Mutations in a minibinder directed at HypA

The site examined on the nickel metallochaperone HypA, from a Blastocatellia bacterium, posed a mixed chemical problem. A short strand lay among leucines, glycines and glutamates, so a partner had to accommodate backbone polar groups, hydrophobic surface and negative charge within a small area. All structures and binding effects described here were predicted by computation, and none was measured.

Target sequence: MRCEKEKNMQEVELVRSLLERLREAFASDPRRKIVGVRVRLGIGCAAPERFRAAFERLAAGTPAEAARLELEIIPMTFRCTLCHHTFRSDEALGECPCCGALGGEVLGGEEFALVDVRLKSAEDAAVNSLNASRS

Starting binder, 89 residues: DFEERIIEELQKAAKSRKDGRFEIKINDTVEVEFRIRLNGDYIIYEIRIYTEDGDYIKFMFMSRNKDRKSPKKVVRDIEEVIERIKIEE

Here is the predicted structure of the unmutated complex.
């Protein structure tokens, strides 16, 4: 059996890869909590709402369970194969504004990158708790 | 050349409701991976053209599902892209 697509497998695989990278990079230090994750996501990789839903579901029980997910959504960029015009599309398939051809050479919109991770140390939390109790 | 293969894979995809996928080796250095997906009224062709370096150039084409038994225009568009890449490599 060769590679067969499942409609929601793409976003699930991307989220699992992200969570594994976060675990490897940050979860070995239990004194730090992941409170924010910023991801650059091309719409050609996954629909943003499906990616977000998969993240919330799969992050449960991980160090990123409570993290706020921020998505940098990148549109598709095509070069038309008929008139060679470069154009962007907010959908996975775009129409060339010059000639109406659909699609073309894919130049962008398939990015998937961890851009930023926000951490909160347990030391900072302990200090805040001590300050609050003194009041 | 690969029109008959595309038609065959479209028929398989329509019956199985699964994406079609196949590879064609153009020459010693150029190989093309096809992924064919039925998306409602449209057929989406994702083409990856691999060269000797292992890098690829990706193209996306679309045709109407009602034309799946005779996808001549999209096949010509794909052939032109592949031929252009062969010359540039």
């Amino acid at each position: 059996m060769r590679c067969e697509k499942e409609k929601n497998m793409q976003e699930v695989e991307l989220v699992r890869s992200l969570l594994e990278r976060l675990r490897e990079a940050f979860a070995s230090d239990p004194r730090r909590k992941i409170v924010g994750v910023r991801v650059r996501l091309g719409i050609g990789c996954a629909a943003p709402e499906r990616f977000r839903a998969a993240f919330e579901r799969l992050a449960a029980g991980t160090p990123a369970e409570a993290a706020r997910l921020e998505l940098e959504i990148i549109p598709m960029t095509f070069r038309c194969t008929l008139c060679h015009h470069t154009f962007r599309s907010d959908e996975a398939l775009g129409e060339c504004p010059c000639c109406g051809a659909l699609g073309g050479e894919v130049l962008g919109g398939e990015e998937f990158a961890l851009v930023d991770v926000r951490l909160k140390s347990a030391e900072d939390a302990a200090v805040n708790s001590l300050n609050a109790s003194r009041s | 050349d690969f029109e008959e293969r595309i038609i065959e894979e479209l028929q398989k995809a329509a019956k199985s409701r699964k994406d079609g996928r196949f590879e064609i080796k153009i020459n010693d250095t150029v190989e093309v991976e096809f992924r064919i997906r039925l998306n409602g009224d449209y057929i989406i062709y994702e083409i990856r053209i691999y060269t000797e370096d292992g890098d690829y150039i990706k193209f996306m084409f679309m045709s109407r599902n009602k034309d799946r038994k005779s996808p001549k225009k999209v096949v010509r568009d794909i052939e032109e892209v592949i031929e252009r890449i062969k010359i540039e490599e």

In the starting model, the binder's fourth strand paired with the target strand through backbone hydrogen bonds from binder K58 to target V106 and from binder M60 to target G104. Each variant was made from, and compared with, the running best, initially this design. All mutations were in the binder.

Variant 1. E3I replaced a glutamate in the first helix that had no stable contact with the target. The mutation was computed to be favorable and entered the running best. The isoleucine made no lasting contact either, so the interface did not explain the gain.

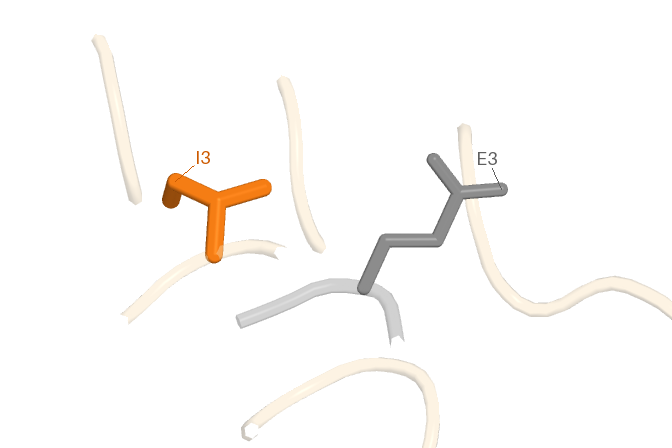
E3I, with the old binder laid onto the new pose and no target residue near enough to draw; close-ups show old side chains in gray, new ones in orange and target residues in blue. Only one of the repeated predictions is pictured each time, with dashes for its possible hydrogen bonds; a bond that most other predictions lack is treated as absent in the text.

Variant 2. F59L and F61E changed two phenylalanines in the pairing strand. Binder F59 had rested against target T81 and E105, and binder F61 against target T81 and G104. The pair was predicted to be very harmful and was discarded. No reliable binding geometry emerged. Loss of aromatic surface or the cost of burying a carboxylate could have been responsible, but this variant alone could not distinguish them.

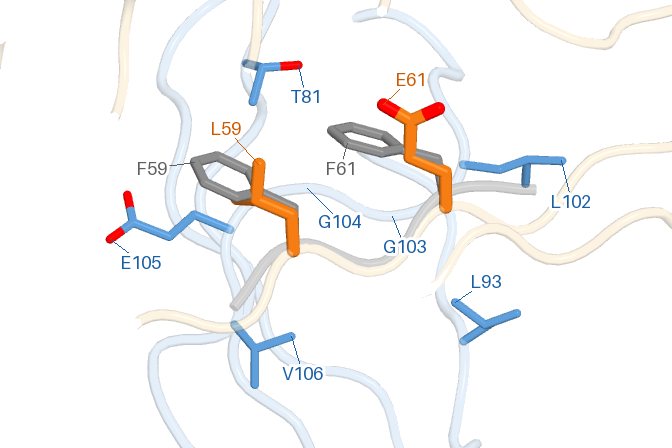
F59L and F61E, overlaid on the earlier pose, with target T81, G104 and E105.

Variant 3. F59L alone replaced the ring that touched target T81 and E105. It was predicted to be harmless but offered no clear gain, so the phenylalanine stayed. The leucine still reached target E105, though not T81. A smaller hydrophobic residue apparently sufficed here, which implicated F61E, alone or in combination, in the preceding result.

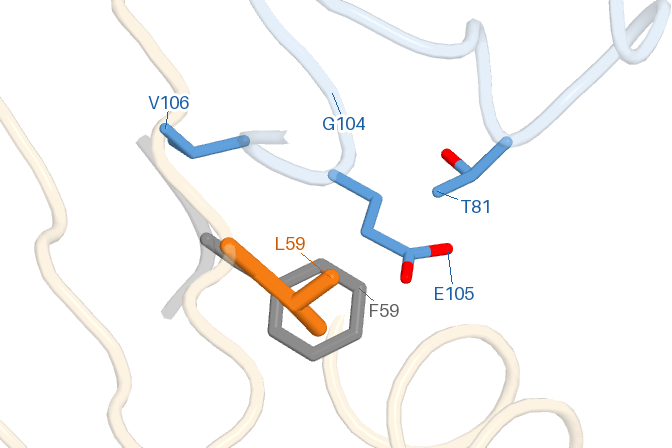
F59L with target T81, G104, E105 and V106.

Variant 4. F59Y added a hydroxyl to the ring beside target T81 and E105, while M60F replaced a methionine that contacted target L93 and V106 and hydrogen-bonded to the G104 backbone. Together they were expected to hurt binding severely, and neither was retained. The binder could not be placed with confidence. One possibility was that a rigid ring at position 60 did not fit where the flexible methionine had.

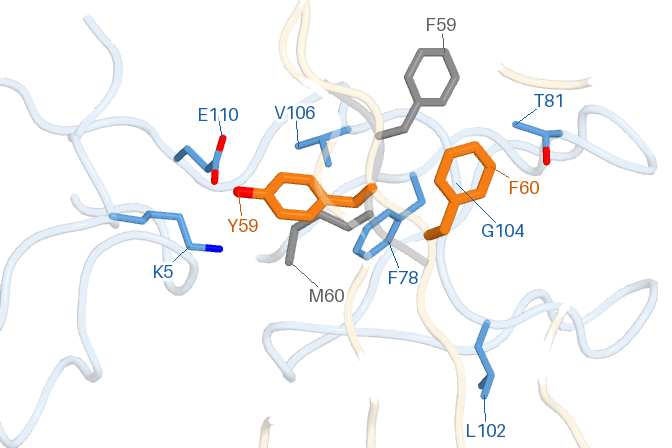
F59Y and M60F, overlaid on the earlier pose, with target F78, T81, G104 and V106.

Variant 5. R48Y removed a third-strand arginine that formed salt bridges with target E4 and E6, and F59Y again modified the ring next to target T81 and E105. This combination was computed to be favorable and became the running best. Binder Y48 had no persistent target contact, while Y59 lay against target T81, G104 and E105. The salt bridges were evidently dispensable, and the tyrosine may have covered the strand better, although neither mutation could be credited separately. Its acceptance at position 59 also made M60F the likelier problem in variant 4.

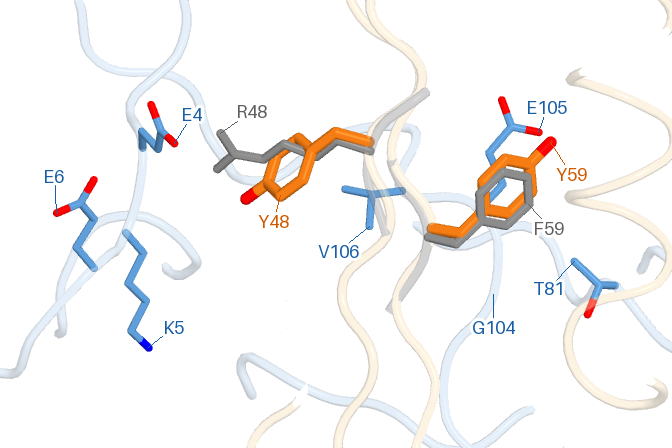
R48Y and F59Y with target E4, E6, T81, G104 and E105.

Variant 6. K58G and M60E altered the residues that paired with the target backbone. Binder K58 had also contacted the target's V106 and formed a salt bridge with its E110, and binder M60 had touched target F78, L93 and V106. The computed effect was strongly unfavorable, and the variant was dropped. It gave no dependable complex. Glycine probably loosened the strand as well as removing the salt bridge, and glutamate would have put a charge against hydrophobic surface; either might have been enough.

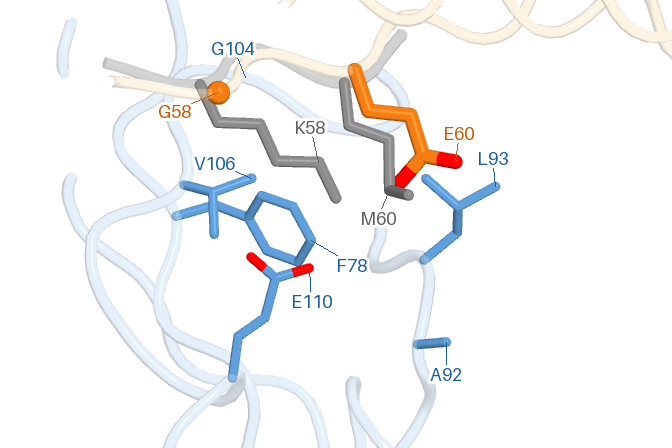
K58G and M60E, overlaid on the earlier pose, with target F78, L93, V106 and E110.

Variant 7. M60I replaced the methionine facing target F78, L93 and V106, and D77Q replaced a second-helix aspartate with no regular target contact. The mutations were predicted to be helpful, and both were carried forward. Binder I60 preserved the hydrophobic contacts and the backbone bond to target G104. Binder Q77 reached target L82 and hydrogen-bonded to the backbone of target L102. Elsewhere, binder D55 gained a salt bridge with target R2, and binder R84 a hydrogen bond with target H84. Isoleucine's preference for strands and glutamine's longer reach were both plausible contributors.

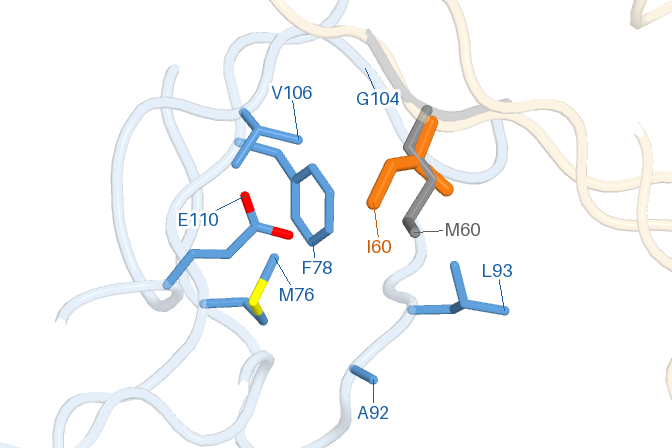
M60I with target F78, L93, G104 and V106.

Variant 8. I57T put a polar residue of similar shape in place of an isoleucine lying against target E105. It was expected neither to help nor to hurt appreciably, and the running best was unchanged. Threonine kept that contact, although the bond from binder R84 to target H84 disappeared. Both side chains are branched at the beta carbon, so shape may have mattered more here than hydrophobicity.

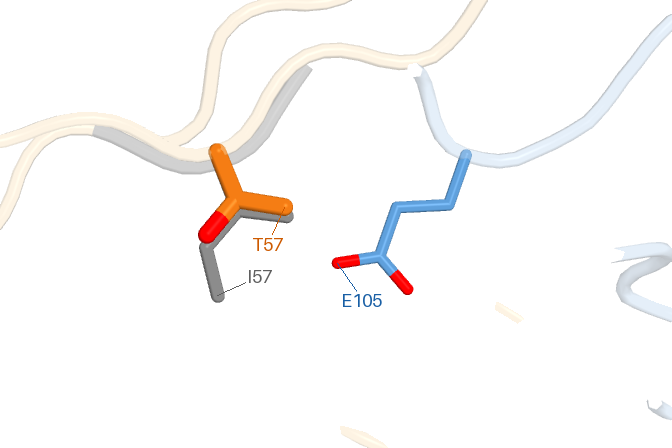
I57T with target E105.

Variant 9. Y59K exchanged the tyrosine covering target T81, G104 and E105 for a lysine. This single mutation was predicted to be highly harmful and was rejected. The model no longer settled on a credible binding mode, despite the possibility of charge pairing with target E105. Since phenylalanine, leucine and tyrosine had all been accommodated, the position seemed to need uncharged bulk.

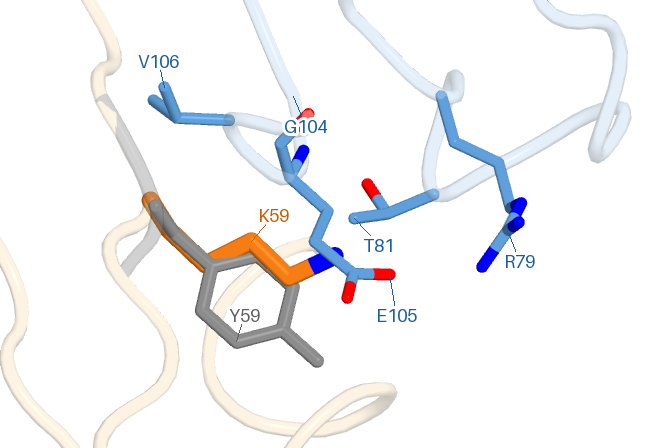
Y59K, overlaid on the earlier pose, with target T81, G104 and E105.

Variant 10. K58L replaced the lysine that engaged target V106 and E110, and Q77N shortened the glutamine that reached target L82 and the L102 backbone. Binding was expected to be hurt badly, so the running best stood. The placement of the binder became uncertain. Leucine could not form the salt bridge, and asparagine may have been too short for the backbone bond, but their effects were not separated.

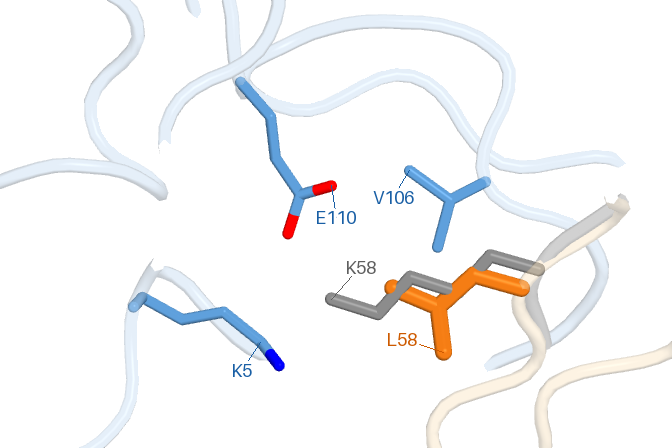
K58L, overlaid on the earlier pose, with target K5, V106 and E110.

Variant 11. I44E changed a third-strand isoleucine touching target L93. I60P changed the residue that bonded to target G104 and contacted target F78, L93 and V106. These were computed to be very unfavorable and were not kept. No trustworthy arrangement of the complex was obtained. Proline lacks an amide hydrogen and distorts strands, so it probably disrupted the pairing, while a glutamate beside target L93 may have added a penalty.

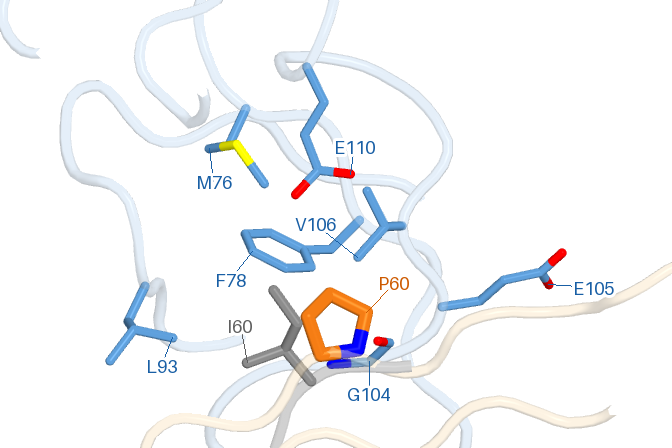
I60P, overlaid on the earlier pose, with target F78, L93, G104 and V106.

Variant 12. Y59D replaced the ring over target T81, G104 and E105, and V81L enlarged a second-helix valine that only grazed target T81. The prediction was that the pair would be severely harmful, and it was set aside. The binder lacked a well-defined position on the target. A short, acidic residue near target E105 was the likelier cause, consistent with a need for uncharged bulk at position 59, though V81L was never tested alone.

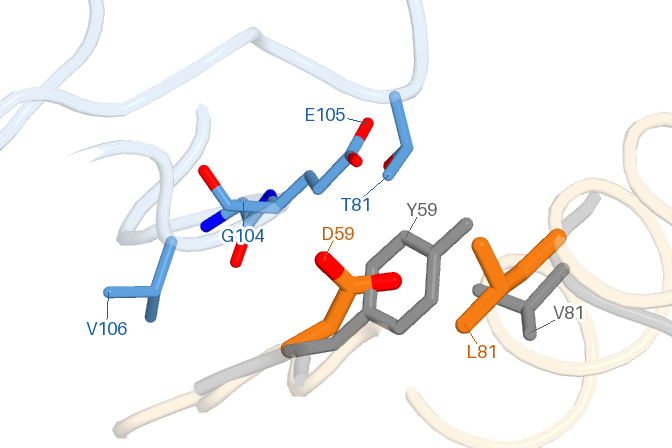
Y59D and V81L, overlaid on the earlier pose, with target T81, G104 and E105.

Variant 13. I60N introduced an amide in place of the isoleucine facing target F78, L93 and V106. It was computed to be unfavorable, and isoleucine remained. Asparagine maintained the backbone bond to target G104 and the contacts with L93 and V106, but lost target F78. The strand pairing thus survived, and the decline probably reflected a polar group sitting in a hydrophobic patch.

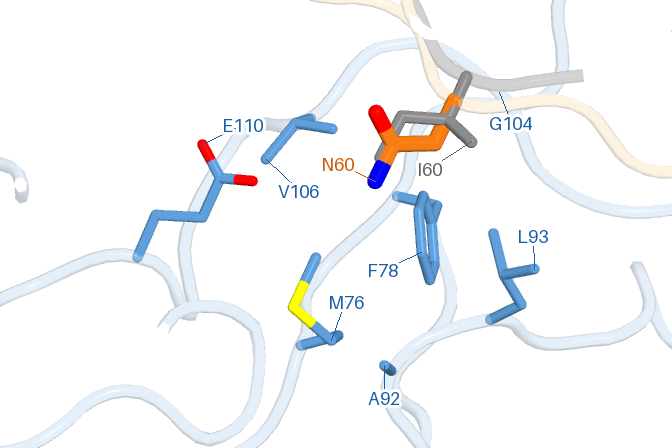
I60N with target F78, L93, G104 and V106.

Variant 14. Y56W enlarged a ring resting on target R2, and K58R substituted arginine for the lysine at target V106 and E110. The changes were expected to hurt and were not adopted. Binder R58 reproduced the lysine's interactions, including the salt bridge, and W56 kept its contact with target R2 while adding a hydrogen bond involving the backbone. Binder R84 lost its bond to target H84, but so it had in variant 8 without a clear penalty. The contacts therefore left the decline unexplained.

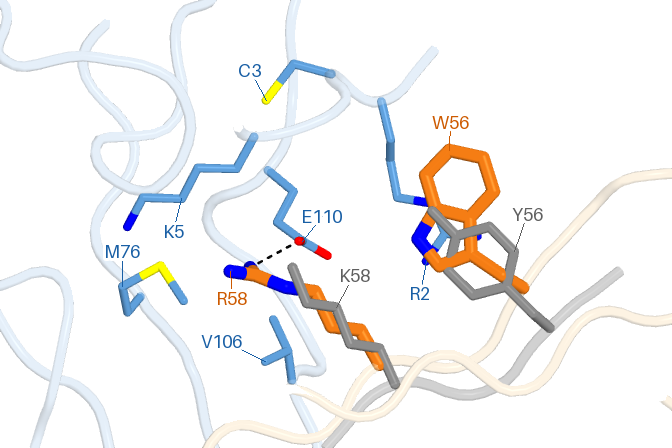
Y56W and K58R with target R2, V106 and E110.

Variant 15. M62G removed a fourth-strand side chain that lay against target L93 and L102. The deletion of this side chain was predicted to be helpful, giving a new running best. Glycine had only marginal contact with those leucines, and binder Y42 now met target L102. Binder I44 lost target L93, the bond between the binder's R84 and the target's H84 lapsed, and binder R35 no longer sat near the like charge of target K5. Removing the methionine may have made room for the neighboring tyrosine and allowed a better fit.

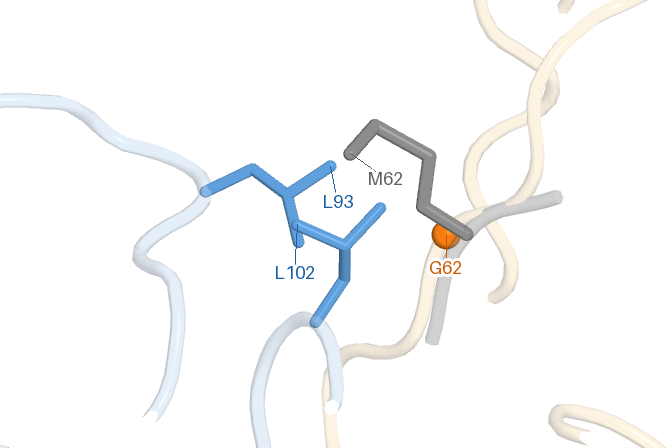
M62G with target L93 and L102.

Variant 16. Q77F replaced the glutamine at target L82 and the L102 backbone, and E80N replaced a glutamate that brushed target T81 and L82. The computed result was strongly unfavorable, and both were discarded. Binder F77 contacted target T81 instead, and N80 had no stable partner. Binder K73 and R76 lost target A101 and L82, respectively, and binder F61 lost target G104. New contacts from binder I60 to target F78 and from binder G62 to the target L102 backbone did not compensate. The helix had probably shifted from its seat on the target's loops.

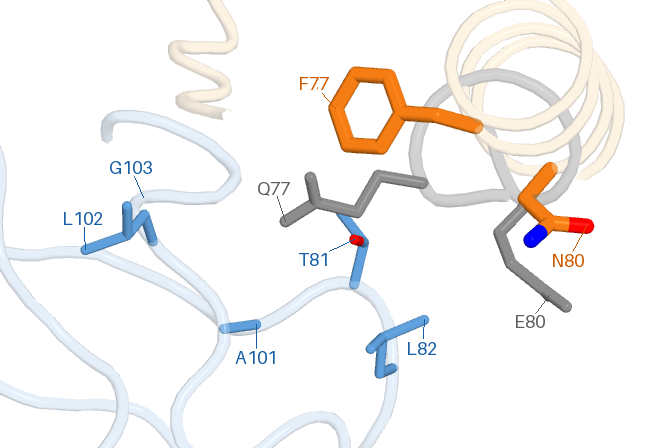
Q77F and E80N with target T81, L82, A101 and L102.

Variant 17. F61W enlarged the ring against target T81 and G104, and E80F placed a ring where glutamate had lightly contacted target T81 and L82. This pair was predicted to be harmful and was not retained. Binder W61 kept its contacts and hydrogen-bonded to target T81, F80 met target T81 and H84, and binder E33 and Y50 gained polar contacts with target K5. However, binder Y59 lost target T81, K73 lost target A101, and Q77 lost its bond to target L102. Added bulk around the target's T81 may have displaced more useful interactions.

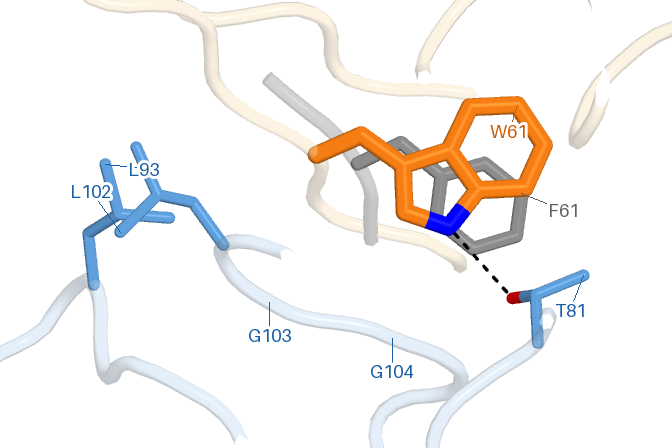
F61W with target T81, L102 and G104.

Variant 18. V81H replaced the helix valine at the edge of target T81. The histidine was expected to hurt, so the valine was kept. Binder H81 hydrogen-bonded to target T81 and touched target L82, but binder K73, R76 and Q77 lost their interactions with target A101, L82 and the L102 backbone, respectively. The larger side chain probably pushed the helix away from these loops.

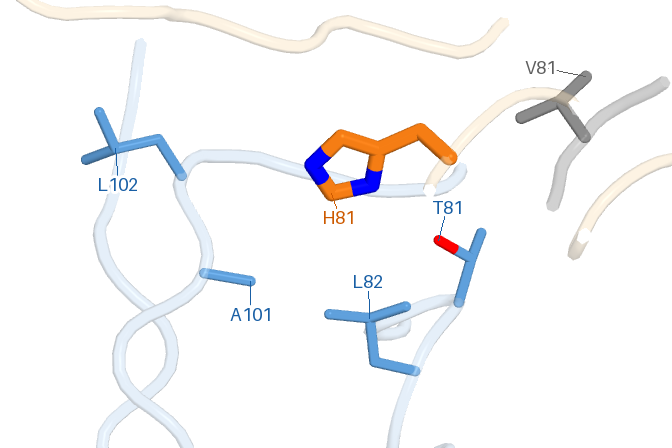
V81H, with the old binder laid onto the new pose, beside target T81, L82, A101 and L102.

The best design overall was variant 15, which carried E3I, R48Y, F59Y, M60I, M62G and D77Q. It was computed to be far more favorable than the starting design, and its interface was predicted with confidence.

Final binder: DFIERIIEELQKAAKSRKDGRFEIKINDTVEVEFRIRLNGDYIIYEIYIYTEDGDYIKYIFGSRNKDRKSPKKVVRQIEEVIERIKIEE

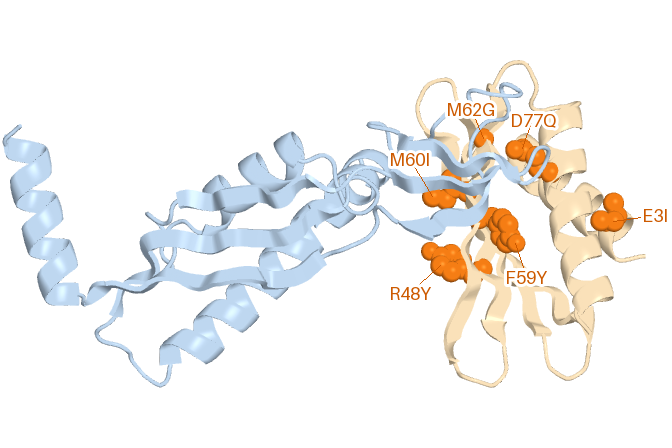
The final complex, with the target in pale blue, the binder in pale orange and side chains that differ from the start as orange spheres.

The predictions favored an intact binder strand, with positions 58 and 60 hydrogen-bonded to the backbone of target V106 and G104. Position 58 did best as lysine beside target E110, although its replacements were never isolated. Position 59 called for an uncharged, bulky side chain over target T81, G104 and E105. Position 60 suited an aliphatic residue against target V106, position 61 did best as phenylalanine, and position 57 accepted isoleucine or threonine. Glycine at 62 was preferred to methionine, with binder Y42 covering target L93 and L102 in the final model.

On the second helix, the models favored glutamine at 77 bonded to the target L102 backbone, supported by binder K73 on target A101 and binder R76 on target L82. They argued against charged residues at 59 and polar ones at 60 and, from paired mutations only, against proline or an aromatic ring at 60 and glutamate at 61. Larger side chains around target T81 were also disfavored, since the new contacts they made came with losses along the helix.